Target, an acyl carrier protein from Gammaproteobacteria: MSNVVRDFIVSLLEKKQAIPAVLDINDYRFMESGHIDSLAVMKFILQIEDKFDIEISDEDMLSQQFQTVGGLSAIVNEKIGLK

Starting binder, a nanobody of 126 residues: QVQLQESGGGLVQAGGSLRLSCAASGNDFDIFRAGWYRQAPGKERELVASIRFSGRTKYADSVKGRFTISRDNAKNTVYLQMNSLKPEDTAVYYCAALAVVPAEGNSGGLGLQRYWGQGTQVTVSS

The site is mostly helical. It includes the target's nonpolar M31, L39, M42, I45, L46, M61, L62 and F66, bordered by acidic residues such as D37, E49, E55, D58 and E59. All three CDR loops of the binder reach it. Numbering runs sequentially along each chain and follows no antibody scheme.

All structures here, and all verdicts on binding, are computed rather than measured. Each trial mutates the template, meaning the best design so far, and is compared with it.

## Trial 1: F32W/F53L

In the starting binder, F32 of CDR1 lies against target M42, I45 and M61, while F53 of CDR2 covers target L39, M42 and L46. If you make F32W/F53L, predicted binding goes down sharply.

W32 keeps the old contacts and adds target V41, but L53 holds only M42, and binder S54 leaves target L46. The smaller leucine may leave this nonpolar patch poorly covered, though tryptophan's bulk could also be responsible.

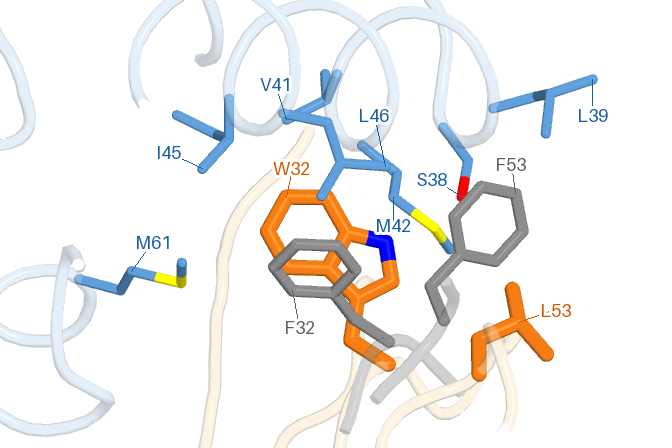
F32W/F53L near target M42, I45, L46 and M61, with old side chains in gray, new ones in orange and target residues in blue. Here and below, any dashes link polar atoms that lie close in one sampled model; the discussion ignores those that don't recur across predictions.

## Trial 2: N106K/G109V

In CDR3, N106 has no lasting contact, and G109 only grazes target residues 31 to 34. If the binder takes on N106K/G109V, its engagement will likely be severely impaired.

K106 forms a salt bridge with target E32, and V109 touches the same residue. However, binder L110 loses its backbone hydrogen bond to target M31. A branched side chain replacing flexible glycine may distort the loop.

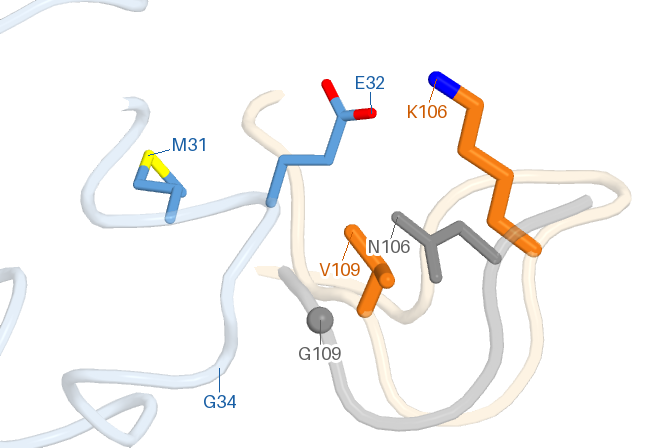
N106K/G109V beside target M31, E32 and G34.

## Trial 3: L98Q/G109A

L98 of CDR3 rests on target D58, M61 and L62, whereas G109 just skims the surface. If L98Q/G109A is introduced, binding is predicted to weaken greatly.

The binder shifts, leaving Q98 in faint contact with target D58 and A109 with target Q67. Among other rearrangements, binder D30 loses its hydrogen bond to target S38. A polar amide probably substitutes poorly for leucine against methionine and leucine.

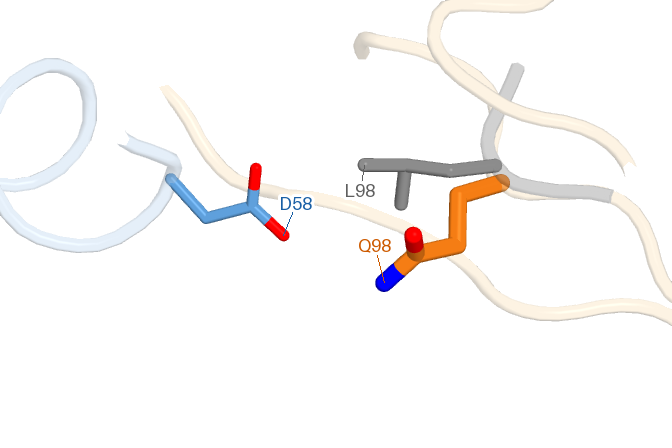
L98Q near target D58, with the old binder laid onto the new pose.

## Trial 4: D30E/L98F

D30 of CDR1 hydrogen-bonds to target S38 and touches M42, while L98 sits on target D58, M61 and L62. The expected effect of D30E/L98F on affinity is strongly detrimental.

F98 retains leucine's partners, and the longer E30 touches S38 and M42 without the hydrogen bond. Either that lost bond or the ring's shape could matter, since touching the same residues does not guarantee the same fit.

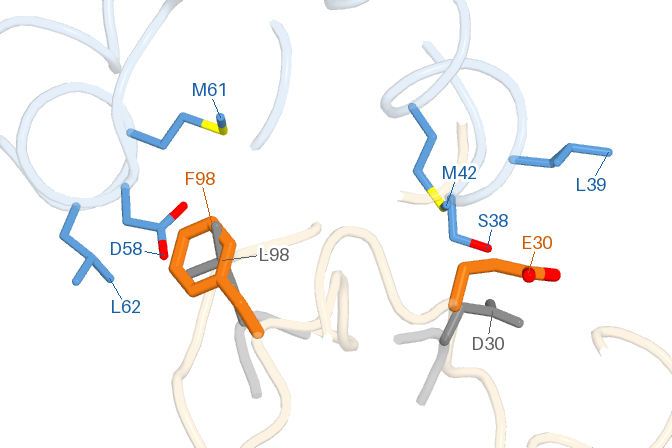
D30E/L98F among target S38, M42, D58, M61 and L62.

## Trial 5: L98R/G109S

These mutations again replace the leucine over target M61 and L62 and the glycine near target E32. If you make L98R/G109S, predicted binding drops steeply.

The complex cannot be modelled reliably, so there are no new contacts to read. Although target D58 is close, arginine may be putting a charge against a largely nonpolar surface.

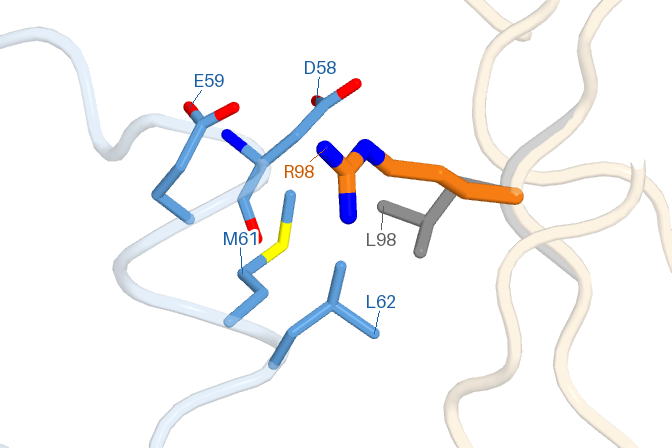
L98R near target D58, E59, M61 and L62, with the variant laid onto the earlier design's pose.

## Trial 6: F32T/G109S

F32 spans target M42, I45 and M61, and G109 hovers by target E32. If the binder takes on F32T/G109S, its engagement will likely be preserved.

T32 keeps only M42, but S109 hydrogen-bonds to the backbone of target E32, and binder V100 reaches target V41. These gains may offset the missing ring. Serine's acceptability here also points to L98R as the problem in trial 5. The template is still the starting binder.

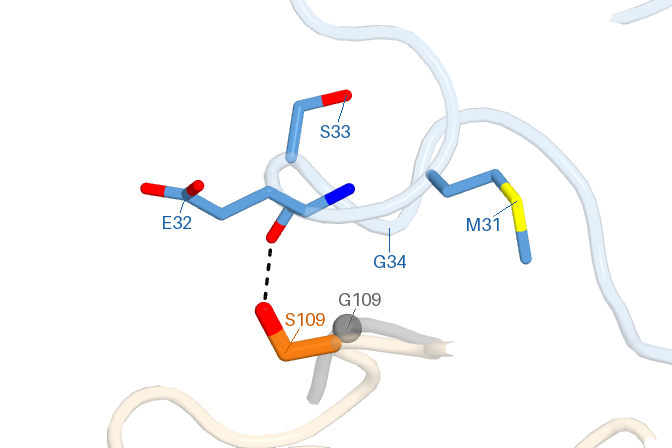
G109S beside target M31, E32, S33 and G34.

## Trial 7: R52L/L112F

R52 of CDR2 forms salt bridges with target E49 and E55, and L112 of CDR3 contacts target M31, M61 and F66. If R52L/L112F is introduced, binding is predicted to improve.

F112 keeps those partners and extends to target V41 and I45, while L52 merely brushes target L46. Binder F32 gains L46, F53 trades target L39 for K43, and R33 loses target E49 and M61. Fuller nonpolar packing plausibly outweighs the salt bridges, which often contribute little when exposed to water, although the two mutations are not separated. This design becomes the template.

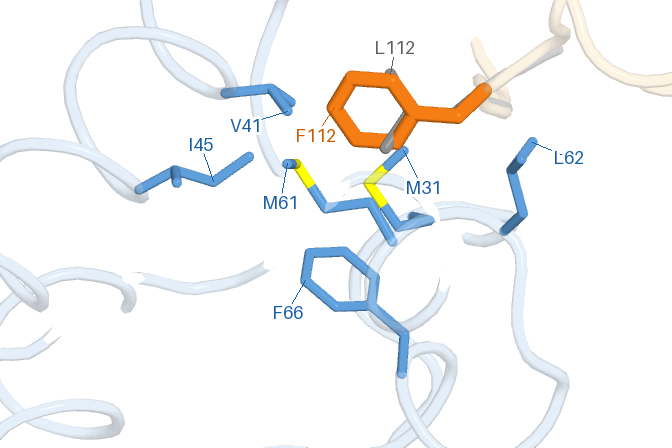
L112F among target M31, V41, I45, M61 and F66.

## Trial 8: F53Y/G109K

F53 now lies along target M42, K43 and L46, and G109 remains at the fringe near target E32. The expected effect of F53Y/G109K on affinity is detrimental.

Y53 exchanges K43 for target L39, and K109 touches E32 without a salt bridge. Lysine may restrict the loop for little return, but the contacts do not settle the cause.

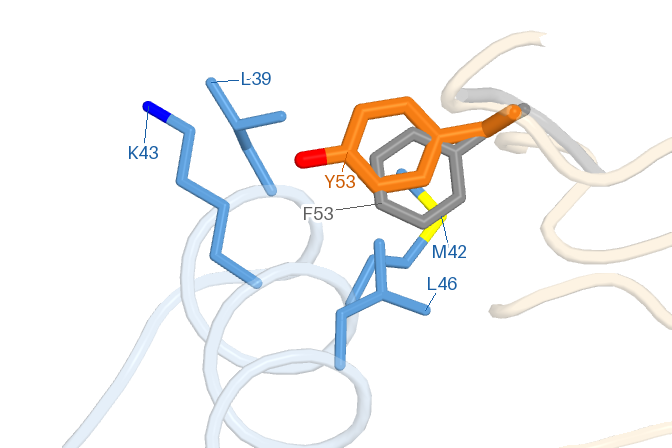
F53Y against target L39, M42, K43 and L46.

## Trial 9: L52Y/L98R

L52 makes only glancing contact with target L46, while L98 still covers target D58, M61 and L62. If you make L52Y/L98R, predicted binding falls heavily.

Again no trustworthy complex emerges. Seeing this with two different accompanying mutations strengthens the inference that arginine does not suit position 98.

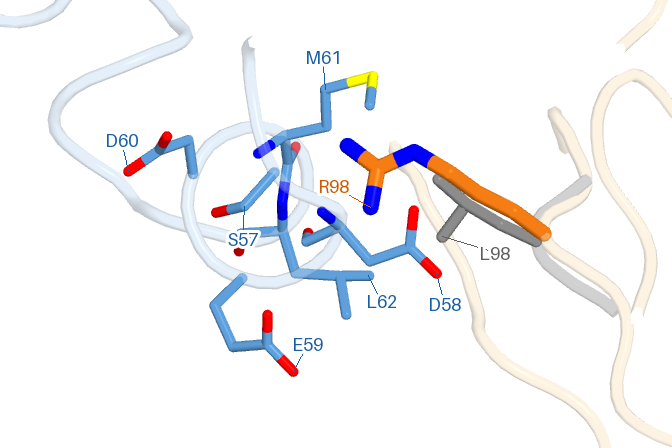
L98R near target D58, M61 and L62, with the variant laid onto the earlier design's pose.

## Trial 10: L98Y/G108T

Here the leucine on target D58, M61 and L62 changes together with G108, which lightly touches target G34. If the binder takes on L98Y/G108T, its engagement will likely be badly impaired.

Y98 loses M61, and T108 only skims target S33 and G34. Taken with the glutamine, phenylalanine and arginine variants, this suggests that position 98 needs leucine's shape as well as its nonpolar character.

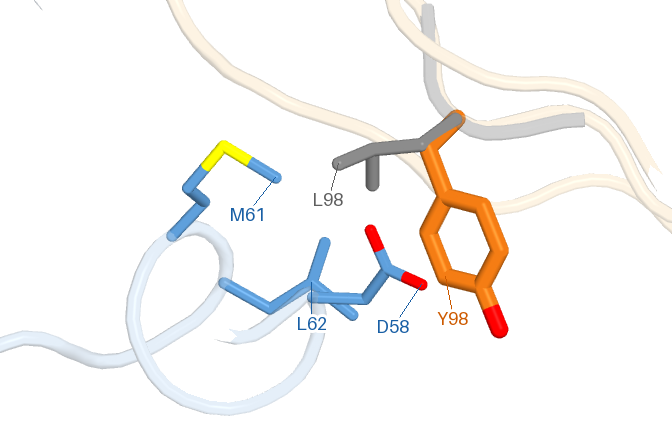
L98Y beside target D58, M61 and L62.

## Trial 11: F53Y/L110S

F53 contacts target M42, K43 and L46. L110 leans on target D37 and S38, and its backbone hydrogen-bonds to that of target M31. If F53Y/L110S is introduced, predicted binding stays about the same.

Y53 keeps M42 and L46 and hydrogen-bonds to the K43 backbone. S110 gives up leucine's packing but retains the bond to M31, which may be the more important interaction. Tyrosine appears tolerable at 53, making G109K the likelier liability in trial 8. The template is unchanged.

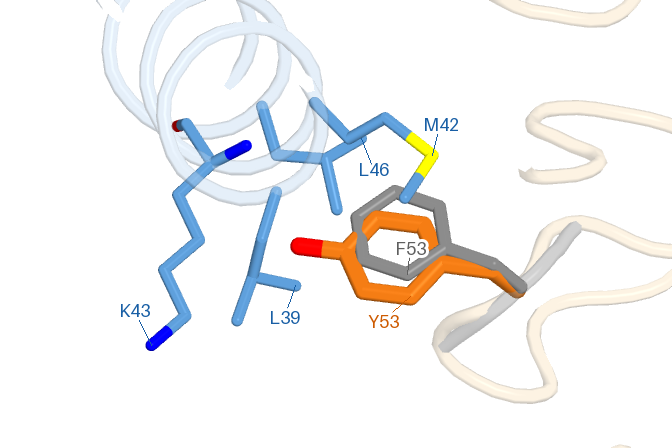
F53Y alongside target L39, M42, K43 and L46.

## Trial 12: F112Y/R114M

F112 nestles among target M31, V41, I45, M61 and F66. R114 forms salt bridges with target D58 and E59 and touches L62. The expected effect of F112Y/R114M on affinity is highly detrimental.

Y112 loses V41 and I45, and M114 keeps only faint contact with D58 and L62. A hydroxyl in a nonpolar pocket and the loss of charge pairing are both plausible costs.

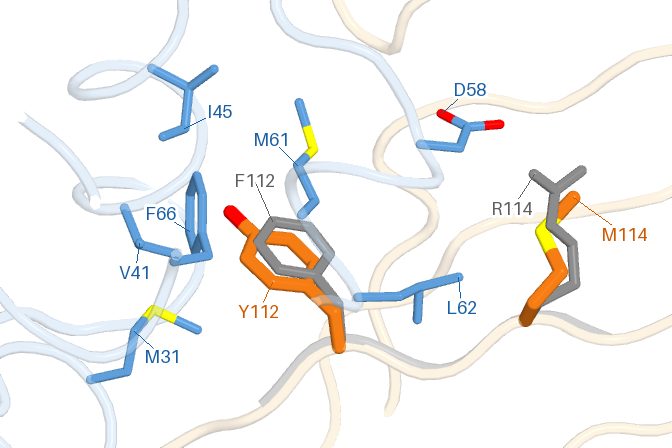
F112Y/R114M near target M31, V41, I45, D58, M61 and L62.

## Trial 13: I31N/F112W

Binder I31 grazes target M42, and F112 occupies the pocket lined by target M31, V41, I45, M61 and F66. If you make I31N/F112W, predicted binding goes down a long way.

W112 loses I45, and N31 stays peripheral. Despite small gains elsewhere, binder D30 and F32 both leave M42, and the hydrogen bond from D30 to target S38 breaks. The larger ring may push CDR1 away, or the asparagine may unsettle that loop directly.

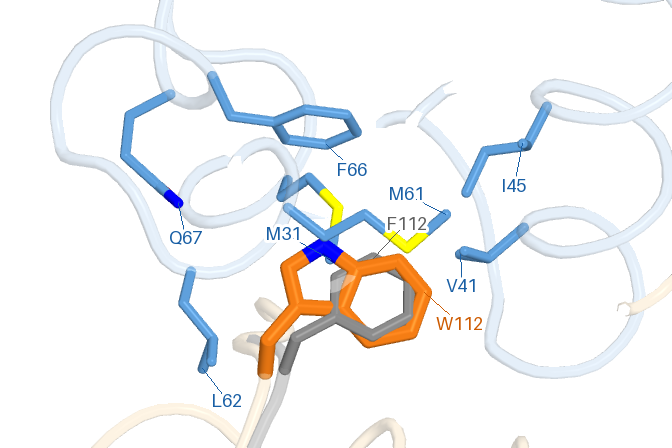
F112W among target M31, V41, I45, M61 and F66.

## Trial 14: F32D/G111Y

F32 covers target M42, I45, L46 and M61, while G111 is only just in touch with target M31. If the binder takes on F32D/G111Y, its engagement will likely be greatly impaired.

D32 finds no stable partner, and Y111 remains marginal. Binder D30 also loses target S38 and M42. Stripping water from a carboxylate is costly, so aspartate probably suits this nonpolar surface far less than threonine does.

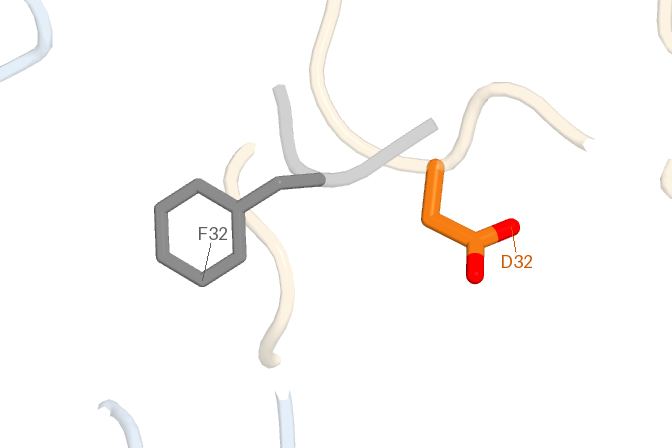
F32D, with the old binder laid onto the new pose and no target residue near enough to draw.

## Trial 15: A103I/G111V

In CDR3, A103 has no persistent contact and G111 brushes target M31. If A103I/G111V is introduced, binding is expected to improve.

I103 rests against target E32, V111 still only brushes M31, and binder D30 adds packing against target S38. Isoleucine may use the nonpolar stem of the glutamate, and the branched residues may steady the loop, but these modest changes do not fully explain the gain. Both mutations enter the template.

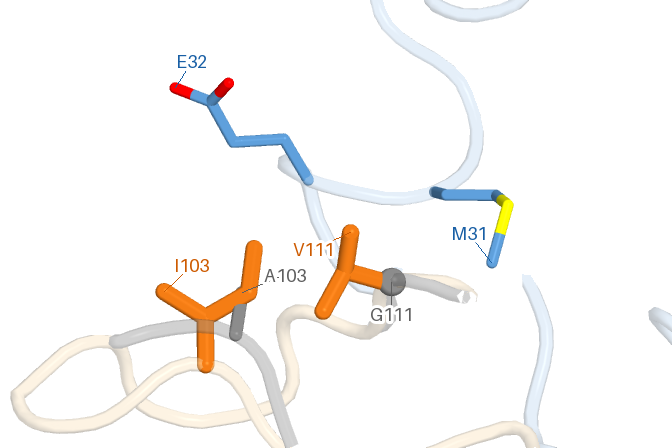
A103I/G111V beside target M31 and E32.

## Trial 16: R33G/F112I

Binder R33 forms a salt bridge with target D58, and F112 in this template contacts target M31, V41, M61 and F66. The expected effect of R33G/F112I on affinity is detrimental.

G33 makes no lasting contact, I112 loses V41, and binder L98 slips off target M61. Like the original leucine, isoleucine seems to underfill the pocket, and the missing salt bridge may add to the cost.

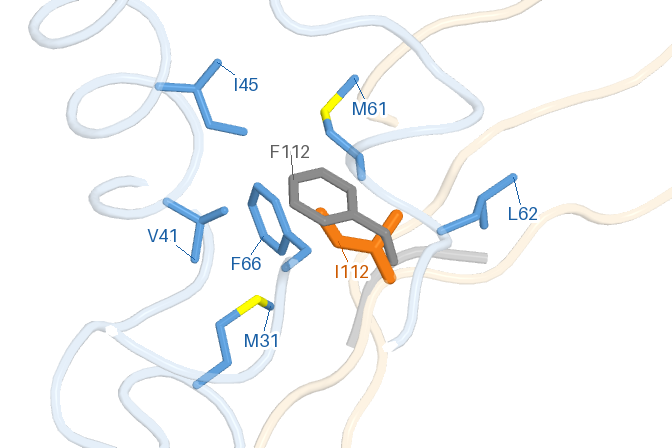
F112I among target M31, V41, M61 and F66.

## Trial 17: F32Q/K58R

F32 lies across target M42, I45, L46 and M61, and binder K58 pairs with target E55. If you make F32Q/K58R, predicted binding declines sharply.

R58 preserves the salt bridge, so suspicion falls on Q32. It hydrogen-bonds to the backbone of target S38 but keeps only M42 of the old partners. Threonine sheds similar contacts without a net loss in trial 6, perhaps because it is more compact or because S109 compensates.

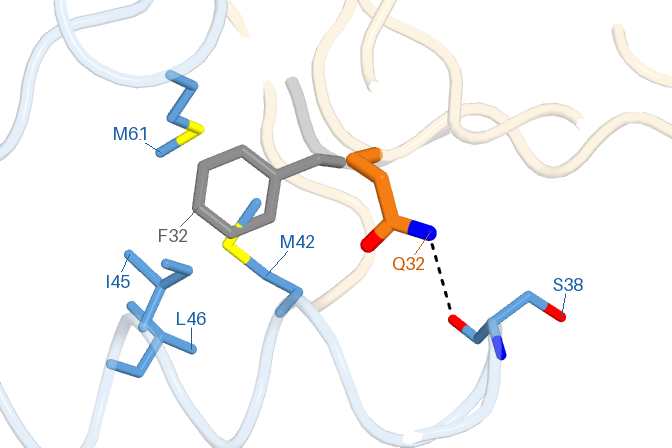
F32Q near target S38, M42, I45, L46 and M61.

## Trial 18: S54N/V100S

S54 of CDR2 skims target L46, and V100 of CDR3 sits against target S38 and M42. If the binder takes on S54N/V100S, its engagement will likely be preserved.

N54 makes firmer contact with L46, while S100 swaps valine's packing for a hydrogen bond to S38. The exchange appears roughly even, and the template stays.

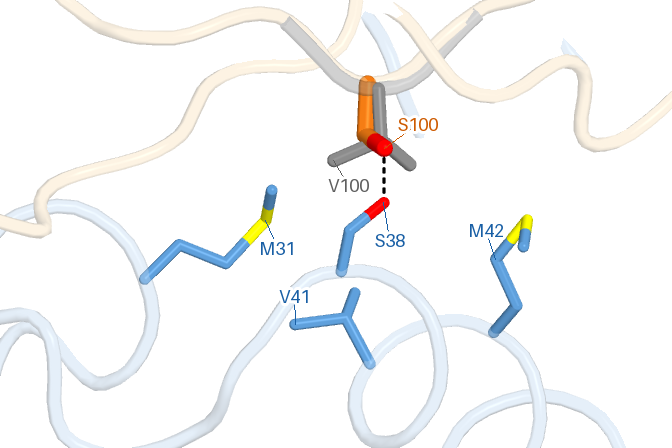
V100S near target S38, V41 and M42.

## Trial 19: S54R/N106Q

S54 is at the edge of target L46, and N106 now hydrogen-bonds to the backbone of target E32. If S54R/N106Q is introduced, predicted binding remains about level.

Q106 keeps that bond and adds contact with E32. R54 lies along target K43 and L46, but repulsion from the lysine may cancel the extra packing. Neither mutation is carried forward.

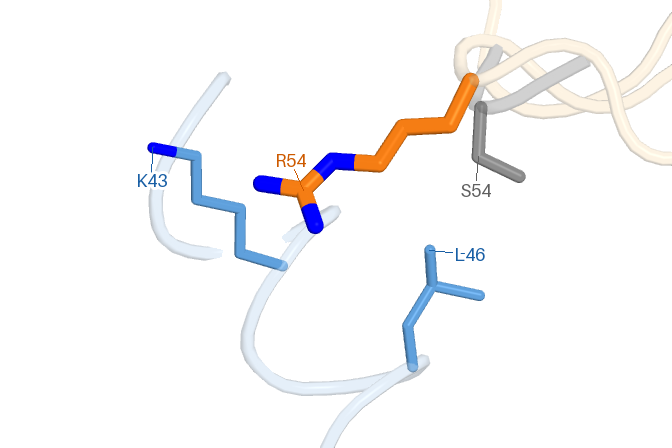
S54R beside target K43 and L46.

## The final design and its target

The best design comes from trial 15 and carries R52L/A103I/G111V/L112F. It is predicted to bind better than the starting binder, and its interface is modelled with confidence.

Final binder: QVQLQESGGGLVQAGGSLRLSCAASGNDFDIFRAGWYRQAPGKERELVASILFSGRTKYADSVKGRFTISRDNAKNTVYLQMNSLKPEDTAVYYCAALAVVPIEGNSGGLVFQRYWGQGTQVTVSS

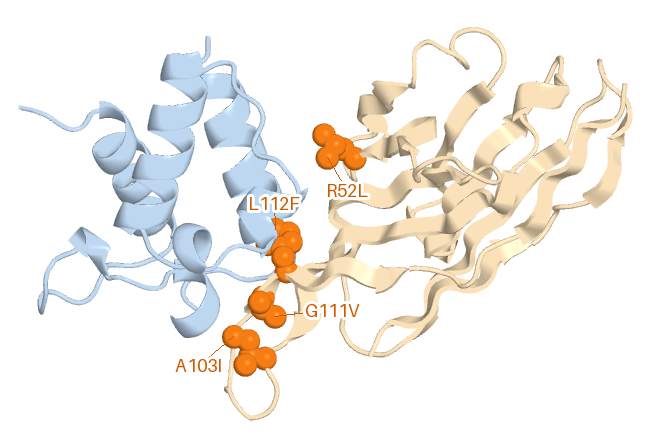
The whole final complex, with the target in pale blue, the binder in pale orange and side chains that differ from the start as orange spheres.

Because the mutations come in pairs, preferences at single positions are inferences. The predictions favor a closely fitted nonpolar core: leucine at binder position 98 over target M61 and L62, phenylalanine at 112 among target M31, V41, M61 and F66, and aromatic rings at 32 and 53 over target M42 and L46. Phenylalanine serves at both of these, with threonine tolerated at 32 alongside G109S, and tyrosine at 53 alongside L110S.

Around this core, they favor keeping binder R33 and R114 against target D58 and E59, a positive residue at 58 facing target E55, the hydrogen bond from D30 to target S38, and the backbone bond from position 110 to target M31. The salt bridges of binder R52 appear dispensable. Branched nonpolar residues at 103 and 111 are favored together, while 54, 100 and 106 accept some polar substitutions.

The predictions argue against charged, polar or aromatic replacements at 98, aspartate or glutamine at 32, tyrosine, tryptophan or isoleucine at 112, and valine or lysine at 109, where glycine or serine looks safer.